The target was a DUF1987 domain-containing protein from a Betaproteobacteria bacterium.

Target sequence: MKDLFIDATERTPAVRFRAESCELSLEGESYPEDVAAFYGDVIPVLESWSESDAVRIHVLVRLIYINSSSMKALYRIFDILDNGRELGKTVSIRWCYLVDDDVMQELGEDFKDRFPDLDLFLEVVE

Starting minibinder sequence: SEEDIDELVDFLRRNVERIEPKDPRLARDIENFLREYEEDDDDDDEELIRIMRRYFRRLIRKLEQ

Co-folded model of the target and the binder:
Amino acid sequence: MKDLFIDATERTPAVRFRAESCELSLEGESYPEDVAAFYGDVIPVLESWSESDAVRIHVLVRLIYINSSSMKALYRIFDILDNGRELGKTVSIRWCYLVDDDVMQELGEDFKDRFPDLDLFLEVVE
Amino acid sequence: SEEDIDELVDFLRRNVERIEPKDPRLARDIENFLREYEEDDDDDDEELIRIMRRYFRRLIRKLEQ
Repeated sequence: MKDLFIDATERTPAVRFRAESCELSLEGESYPEDVAAFYGDVIPVLESWSESDAVRIHVLVRLIYINSSSMKALYRIFDILDNGRELGKTVSIRWCYLVDDDVMQELGEDFKDRFPDLDLFLEVVE
Repeated sequence: SEEDIDELVDFLRRNVERIEPKDPRLARDIENFLREYEEDDDDDDEELIRIMRRYFRRLIRKLEQ
């Protein structure tokens, strides 16, 4: 597994994956001009984690905006995480949303409903 | 629900213009979603239906404001 560090832009979140500690974070806004190009750099890293001997992952999601194509990519990311959990890995996810951000709160609830066996914590931040 | 996907798409198409003064970003997001949906021949999987129903709920809430 390799580290992945992508700086945020106006249209894309910061992505940090630390292979040694198995920590992933996605922070910012996600409406890339080319969603397949952007998430095509992220998804293979998680597929490699799932296929590896790694025993855990800790994920932080702190998005303040997401468009529909990015939501599809995020569902794919969570499916990979759930498959890893199904294989016996420990997966923990923090879904952070701003206190007045009902949109991101409800999206986190939708992901928790879609993946009921994932250890997903909805966490309000001020 | 017995509501089919075509009815959700038709509802979004008919009503997105009505919310534009209230939430122009949501209106644009729905319009972009509908355009991508029409261009994409992918099957209607569970995730796509969840996204569509989420836009439906958000649009309804804006219309009620």

All structures and binding changes described here were predicted by a computational model, and none was measured.

## Trial 1: Asn32Asp

Asn32Asp, in the binder's second helix, was predicted to bind better than the starting design. Neither side chain made steady contact with the target, so the contacts did not explain the gain. The variant became the working design.

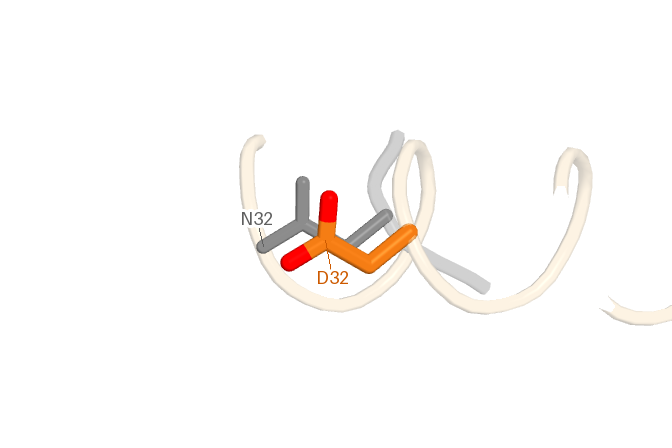
Asn32Asp, with no target residue near enough to draw; close-ups show the old side chain in gray, the new one in orange and target residues in blue. Only one of the repeated predictions is pictured each time, with dashes for its possible hydrogen bonds; the text follows the consensus of the predictions, so the two can differ.

## Trial 2: Glu31Lys

Glu31Lys ranked about the same as the working design and was not kept. This second-helix position had no lasting target contact with either residue, which may be why reversing its charge mattered so little.

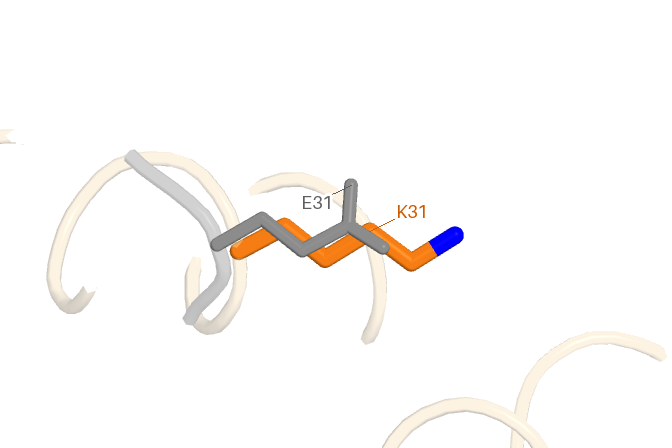
Glu31Lys, with no target residue close enough to show.

## Trial 3: Asp29Lys, Glu36Asp and Glu47Asp

Together, Asp29Lys, Glu36Asp and Glu47Asp were computed to be strongly unfavorable and were discarded. In the second helix, binder Asp29 had hydrogen-bonded to target Tyr65. Lys29 instead lay against the target's Tyr31 and Tyr65 and formed a salt bridge with its Glu29. Binder Asp36 preserved a hydrogen bond to target Ser68, while Asp47, in the third helix, kept a salt bridge to target Arg114 but left Tyr75.

The binder also shifted, and its Arg25 and Arg50 came off target Tyr65 and Tyr75, respectively. The new contacts apparently did not make up for these losses, though no one replacement could be blamed.

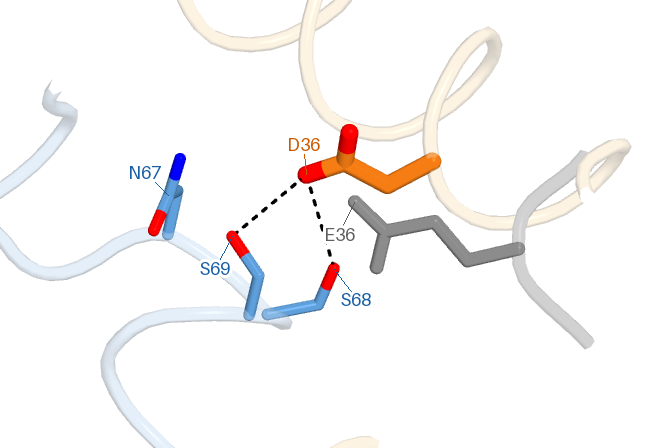
Glu36Asp beside target Asn67, Ser68 and Ser69.

## Trial 4: Phe33Leu, Asp40Asn and Arg50Asn

The combination of Phe33Leu, Asp40Asn and Arg50Asn ranked far worse and was dropped. Binder Leu33 still rested on target Ser68, as the phenylalanine had. Neutralizing Asp40, in a binder loop, removed its salt bridge to target Lys72, although binder Glu36 and Asp45 took up that partner. Binder Arg50 had lain along target Tyr75 and Arg114 and paired with Asp113, whereas the short, neutral asparagine only grazed the first two. Lost reach and charge may have contributed, as may the missing ring at position 33.

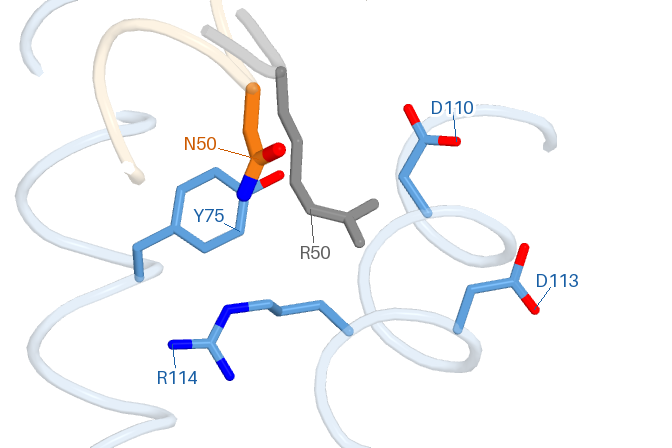
Arg50Asn with target Tyr75, Asp110, Asp113 and Arg114.

## Trial 5: Asp29Glu, Phe33Tyr and Glu47Asp

Asp29Glu, Phe33Tyr and Glu47Asp were jointly predicted to destabilize the complex greatly and were not adopted. The longer binder Glu29 touched target Tyr65 without the former hydrogen bond. Binder Tyr33 spread along the target from Tyr65 to Ser68 and hydrogen-bonded to the Ile66 backbone. Binder Asp47 stayed paired with target Arg114 but lost Tyr75. The binder moved, again pulling its Arg25 and Arg50 off the target's tyrosines, so the tyrosine's wider reach may have come at a cost elsewhere.

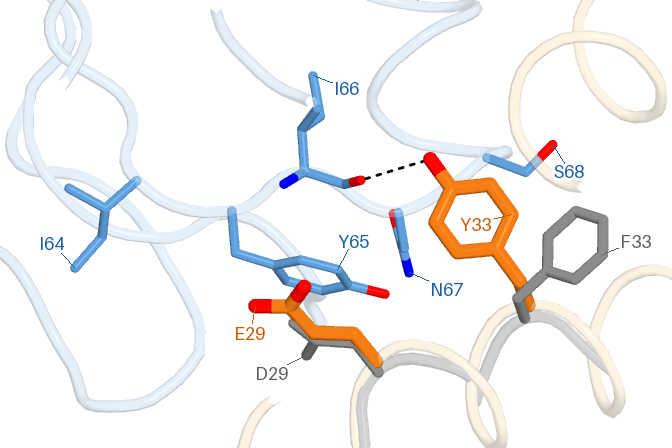
Phe33Tyr and Asp29Glu near target Ile64 through Ser68, with the old binder laid onto the new pose.

## Trial 6: Pro24Lys

Pro24Lys was computed to be roughly neutral, and the working design stayed as it was. Exchanging a rigid proline for a flexible, charged residue can alter a helix, but neither residue engaged the target steadily at this second-helix position.

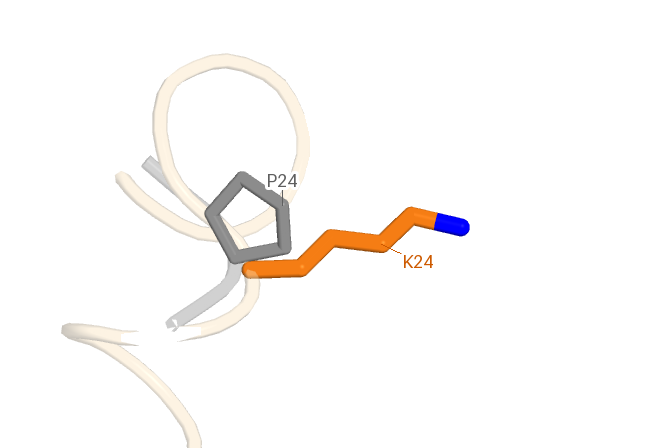
Pro24Lys, with no target residue within drawing range.

## Trial 7: Phe33Arg

Phe33Arg on its own was far inferior by the score and was rejected. Binder Phe33 had rested against target Ser68, but with arginine the complex could not be modelled reliably, leaving the new contacts unknown. The position plausibly needed a nonpolar ring, either to cover the target or to support the binder's own fold.

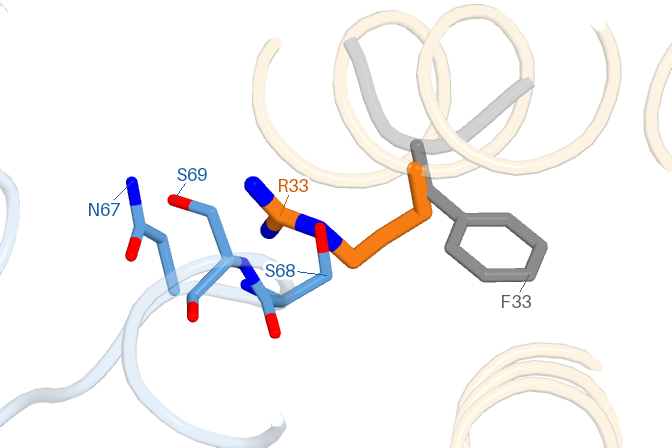
Phe33Arg near target Asn67, Ser68 and Ser69, with the variant laid onto the earlier design's pose.

## Trial 8: Ile51Val

With Ile51Val, predicted binding was essentially unchanged, and isoleucine was retained. From the third helix, binder Ile51 had nestled against target Ser68, Met71 and Tyr75. The smaller valine met target Asp110 instead, in a shifted pose. Binder Phe33 left target Ser68, and binder Asp29 traded its hydrogen bond with target Tyr65 for bonds to Ser68. Gains and losses may have roughly cancelled.

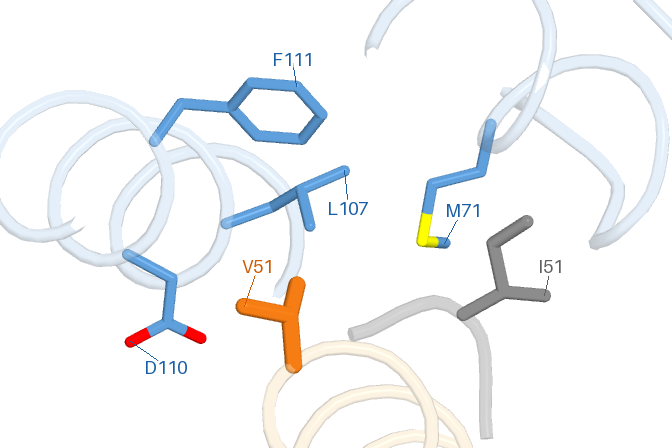
Ile51Val with target Met71, Leu107, Asp110 and Phe111, the old binder laid onto the new pose.

## Trial 9: Arg54Ile

Arg54Ile was predicted to bind worse and was set aside. Binder Arg54, in the third helix, had leaned on target Leu107 and hydrogen-bonded to the Val103 backbone. Isoleucine contacted target Met71, Glu106 and Leu107 but no longer reached Val103. Binder Glu46 and Glu47 also lost their salt bridges to target Arg114. A nonpolar residue suited these largely greasy surroundings in principle, but a short, branched one may have covered them too poorly to offset the losses.

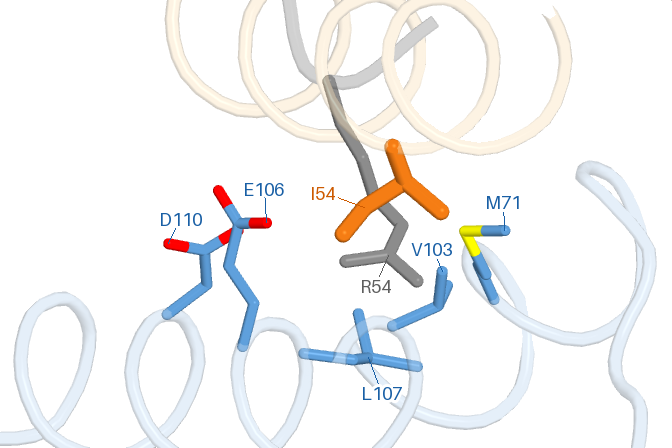
Arg54Ile among target Met71, Val103, Glu106, Leu107 and Asp110.

## Trial 10: Arg25Lys, Glu47Asp and Arg54Phe

Arg25Lys, Glu47Asp and Arg54Phe together were predicted to stabilize the complex, and all were carried into the working design. Binder Lys25 stayed on target Tyr65 but gave up the arginine's salt bridge to target Glu29. Binder Asp47 this time held both target Tyr75 and the salt bridge to Arg114.

Binder Phe54 exchanged the backbone hydrogen bond for packing across target Met71, Val103 and Leu107, and nearby binder Arg57 gained a salt bridge to target Glu106. A broad ring covering that hydrophobic patch was a plausible source of the gain, but it was not tested alone.

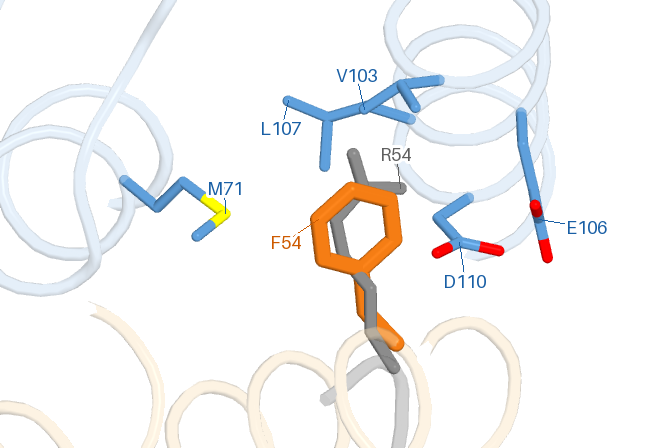
Arg54Phe among target Met71, Val103, Glu106, Leu107 and Asp110.

## Trial 11: Phe33Asn, Phe54Tyr and Arg57Tyr

The variant with Phe33Asn, Phe54Tyr and Arg57Tyr ranked far below the working design and was not kept. Binder Asn33 still touched target Ser68, though with a small polar group in place of a ring. Binder Tyr54 retained the hydrophobic patch and added a hydrogen bond to the backbone of target Ile66. Binder Tyr57 lay on target Val103 and Glu106 but could not reproduce the arginine's salt bridges to Glu106 and Asp110. The lost ring and charge may have outweighed the new bond, leaving the effect of Tyr54 itself unresolved.

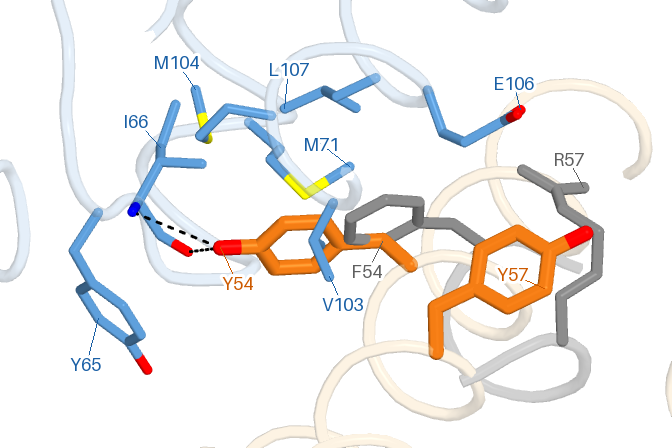
Phe54Tyr and Arg57Tyr near target Ile66, Met71, Val103, Glu106 and Leu107.

## Trial 12: Phe33Ala, Arg50His and Arg58Lys

Combining Phe33Ala, Arg50His and Arg58Lys was computed to be highly unfavorable, so none was adopted. Binder Ala33 scarcely reached target Ser68. Binder His50 remained on target Tyr75 but lost the contact with Arg114 and the salt bridge to Asp113. Binder Lys58 sat against target Val103 much as arginine had, which made the other two replacements the likelier causes.

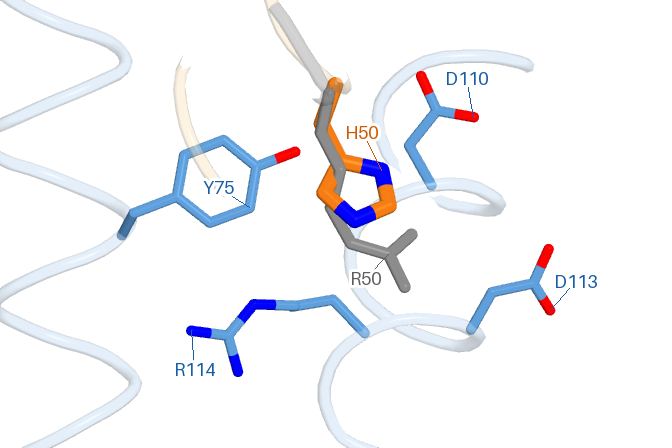
Arg50His with target Tyr75, Asp110, Asp113 and Arg114.

## Trial 13: Phe33Tyr, Ile51Tyr and Arg57Gln

Phe33Tyr, Ile51Tyr and Arg57Gln gave a design predicted to bind much worse, and it was discarded. In a displaced pose, binder Tyr33 only brushed target Ser68 and Lys72. Binder Tyr51 abandoned the isoleucine's place among target Ser68, Met71, Lys72 and Tyr75, contacting Asp110 and Arg114 and hydrogen-bonding to Asp113. Neutral binder Gln57 lost the salt bridges and held no steady contact. Tyrosine may have been too bulky for position 51, although the other replacements could also explain the drop.

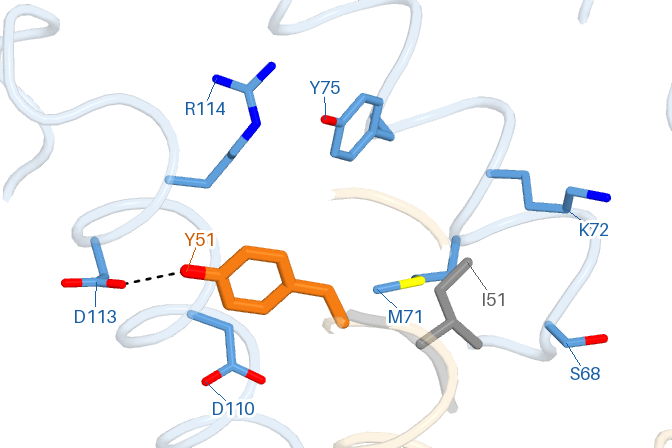
Ile51Tyr with target Ser68, Met71, Lys72, Tyr75, Asp110, Asp113 and Arg114.

## Trial 14: Lys25Glu, Asp29His and Glu46Trp

Taken together, Lys25Glu, Asp29His and Glu46Trp were markedly inferior by the score and were dropped. Binder Glu25 lost the lysine's contact with target Tyr65, and binder His29 touched that tyrosine without the aspartate's hydrogen bond. In the third helix, binder Glu46 had only skimmed target Arg114, while tryptophan settled on target Lys72. That added contact may not have compensated for the looser hold on Tyr65.

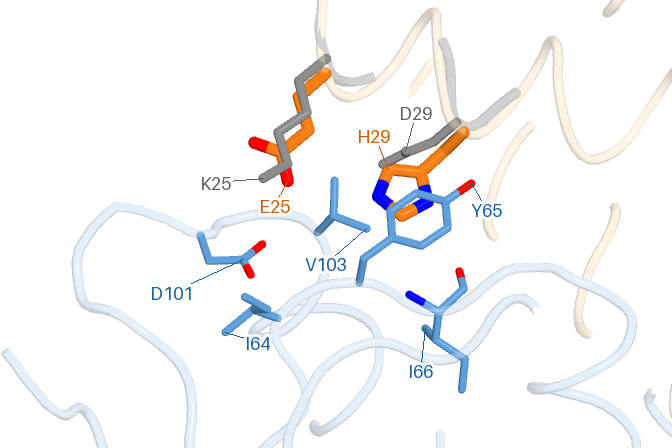
Asp29His and Lys25Glu near target Ile64, Tyr65, Ile66, Asp101 and Val103, with the old binder laid onto the new pose.

## Trial 15: Leu26Ala

Leu26Ala ranked worse, so leucine stayed. Neither residue had a steady target contact to account for this. The leucine may have supported the binder's core, holding the second helix in place.

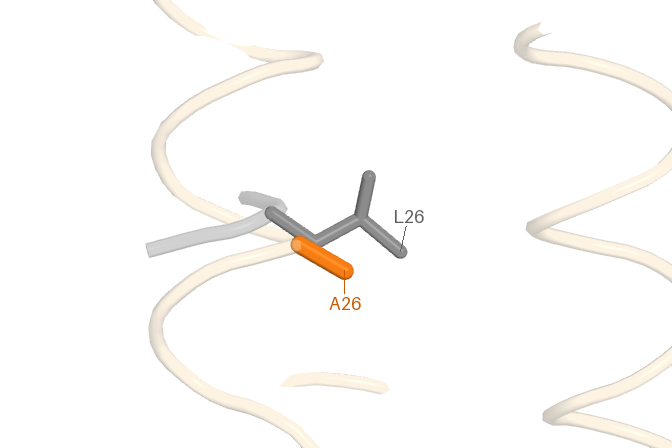
Leu26Ala, with no target residue near enough to appear.

## Trial 16: Arg57Tyr

Arg57Tyr alone was predicted to destabilize the complex and was not retained. Binder Arg57 had formed salt bridges with target Glu106 and Asp110, whereas tyrosine found no stable partner. This suggested that the acidic pair favored a long, positive side chain. The drop was smaller than in trial 11, implying that the other replacements there had also done harm.

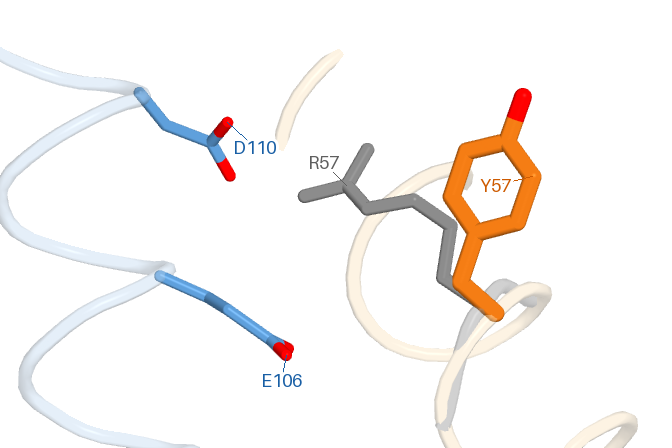
Arg57Tyr opposite target Glu106 and Asp110.

## Trial 17: Arg61Lys

Arg61Lys left the ranking about level, and arginine was kept. Both residues reached from the binder's third helix to form a salt bridge with target Glu106, so charge probably mattered more than side-chain shape.

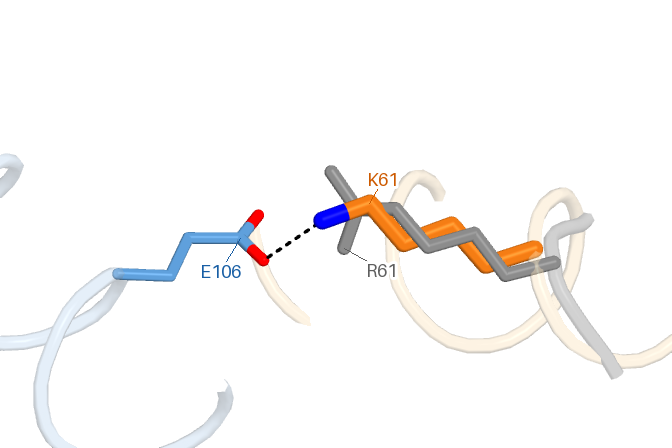
Arg61Lys beside target Glu106.

## The final design and the target's preferences

The best design came from trial 10 and carried Arg25Lys, Asn32Asp, Glu47Asp and Arg54Phe. It ranked far better than the start, and its interface was predicted with confidence.

Final sequence: SEEDIDELVDFLRRNVERIEPKDPKLARDIEDFLREYEEDDDDDDEDLIRIMRFYFRRLIRKLEQ

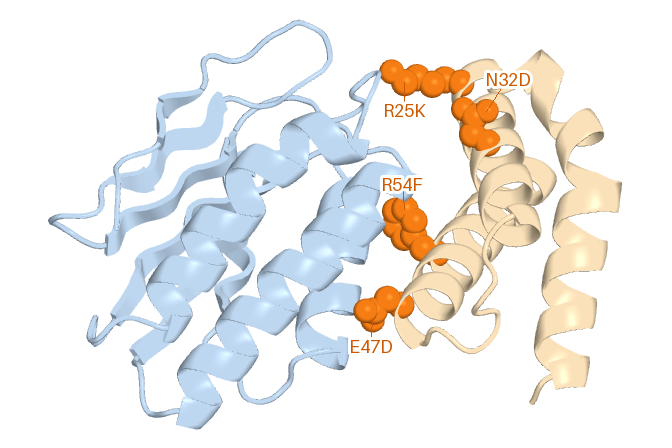
The final complex, with the target in pale blue, the binder in pale orange and side chains that differ from the start as orange spheres.

The predictions favored a nonpolar center on the binder's third helix. Phe54 covered target Met71, Val103 and Leu107, flanked by binder Ile51, Tyr55 and Arg58. Valine was tolerated at position 51, but isoleucine at 54 ranked below the original arginine.

Around that center, they favored complementary charges. Binder Arg57 faced target Glu106 and Asp110, binder Arg50 faced Asp113, and either arginine or lysine at position 61 paired with Glu106. Binder Asp40 and Asp47 met target Lys72 and Arg114, respectively.

On the second helix, the preferred design held target Tyr65 with Lys25 and Asp29, and target Ser68 with Phe33 and Glu36. Binder Leu26 and Asp32 were also favored despite lacking steady target contacts.

The predictions argued against arginine at position 33, tyrosine at 57 and alanine at 26, each tested alone. Every other variant that replaced Phe33, Asp29 or Arg50 also ranked far worse, although those changes came in combinations and their individual costs remained uncertain.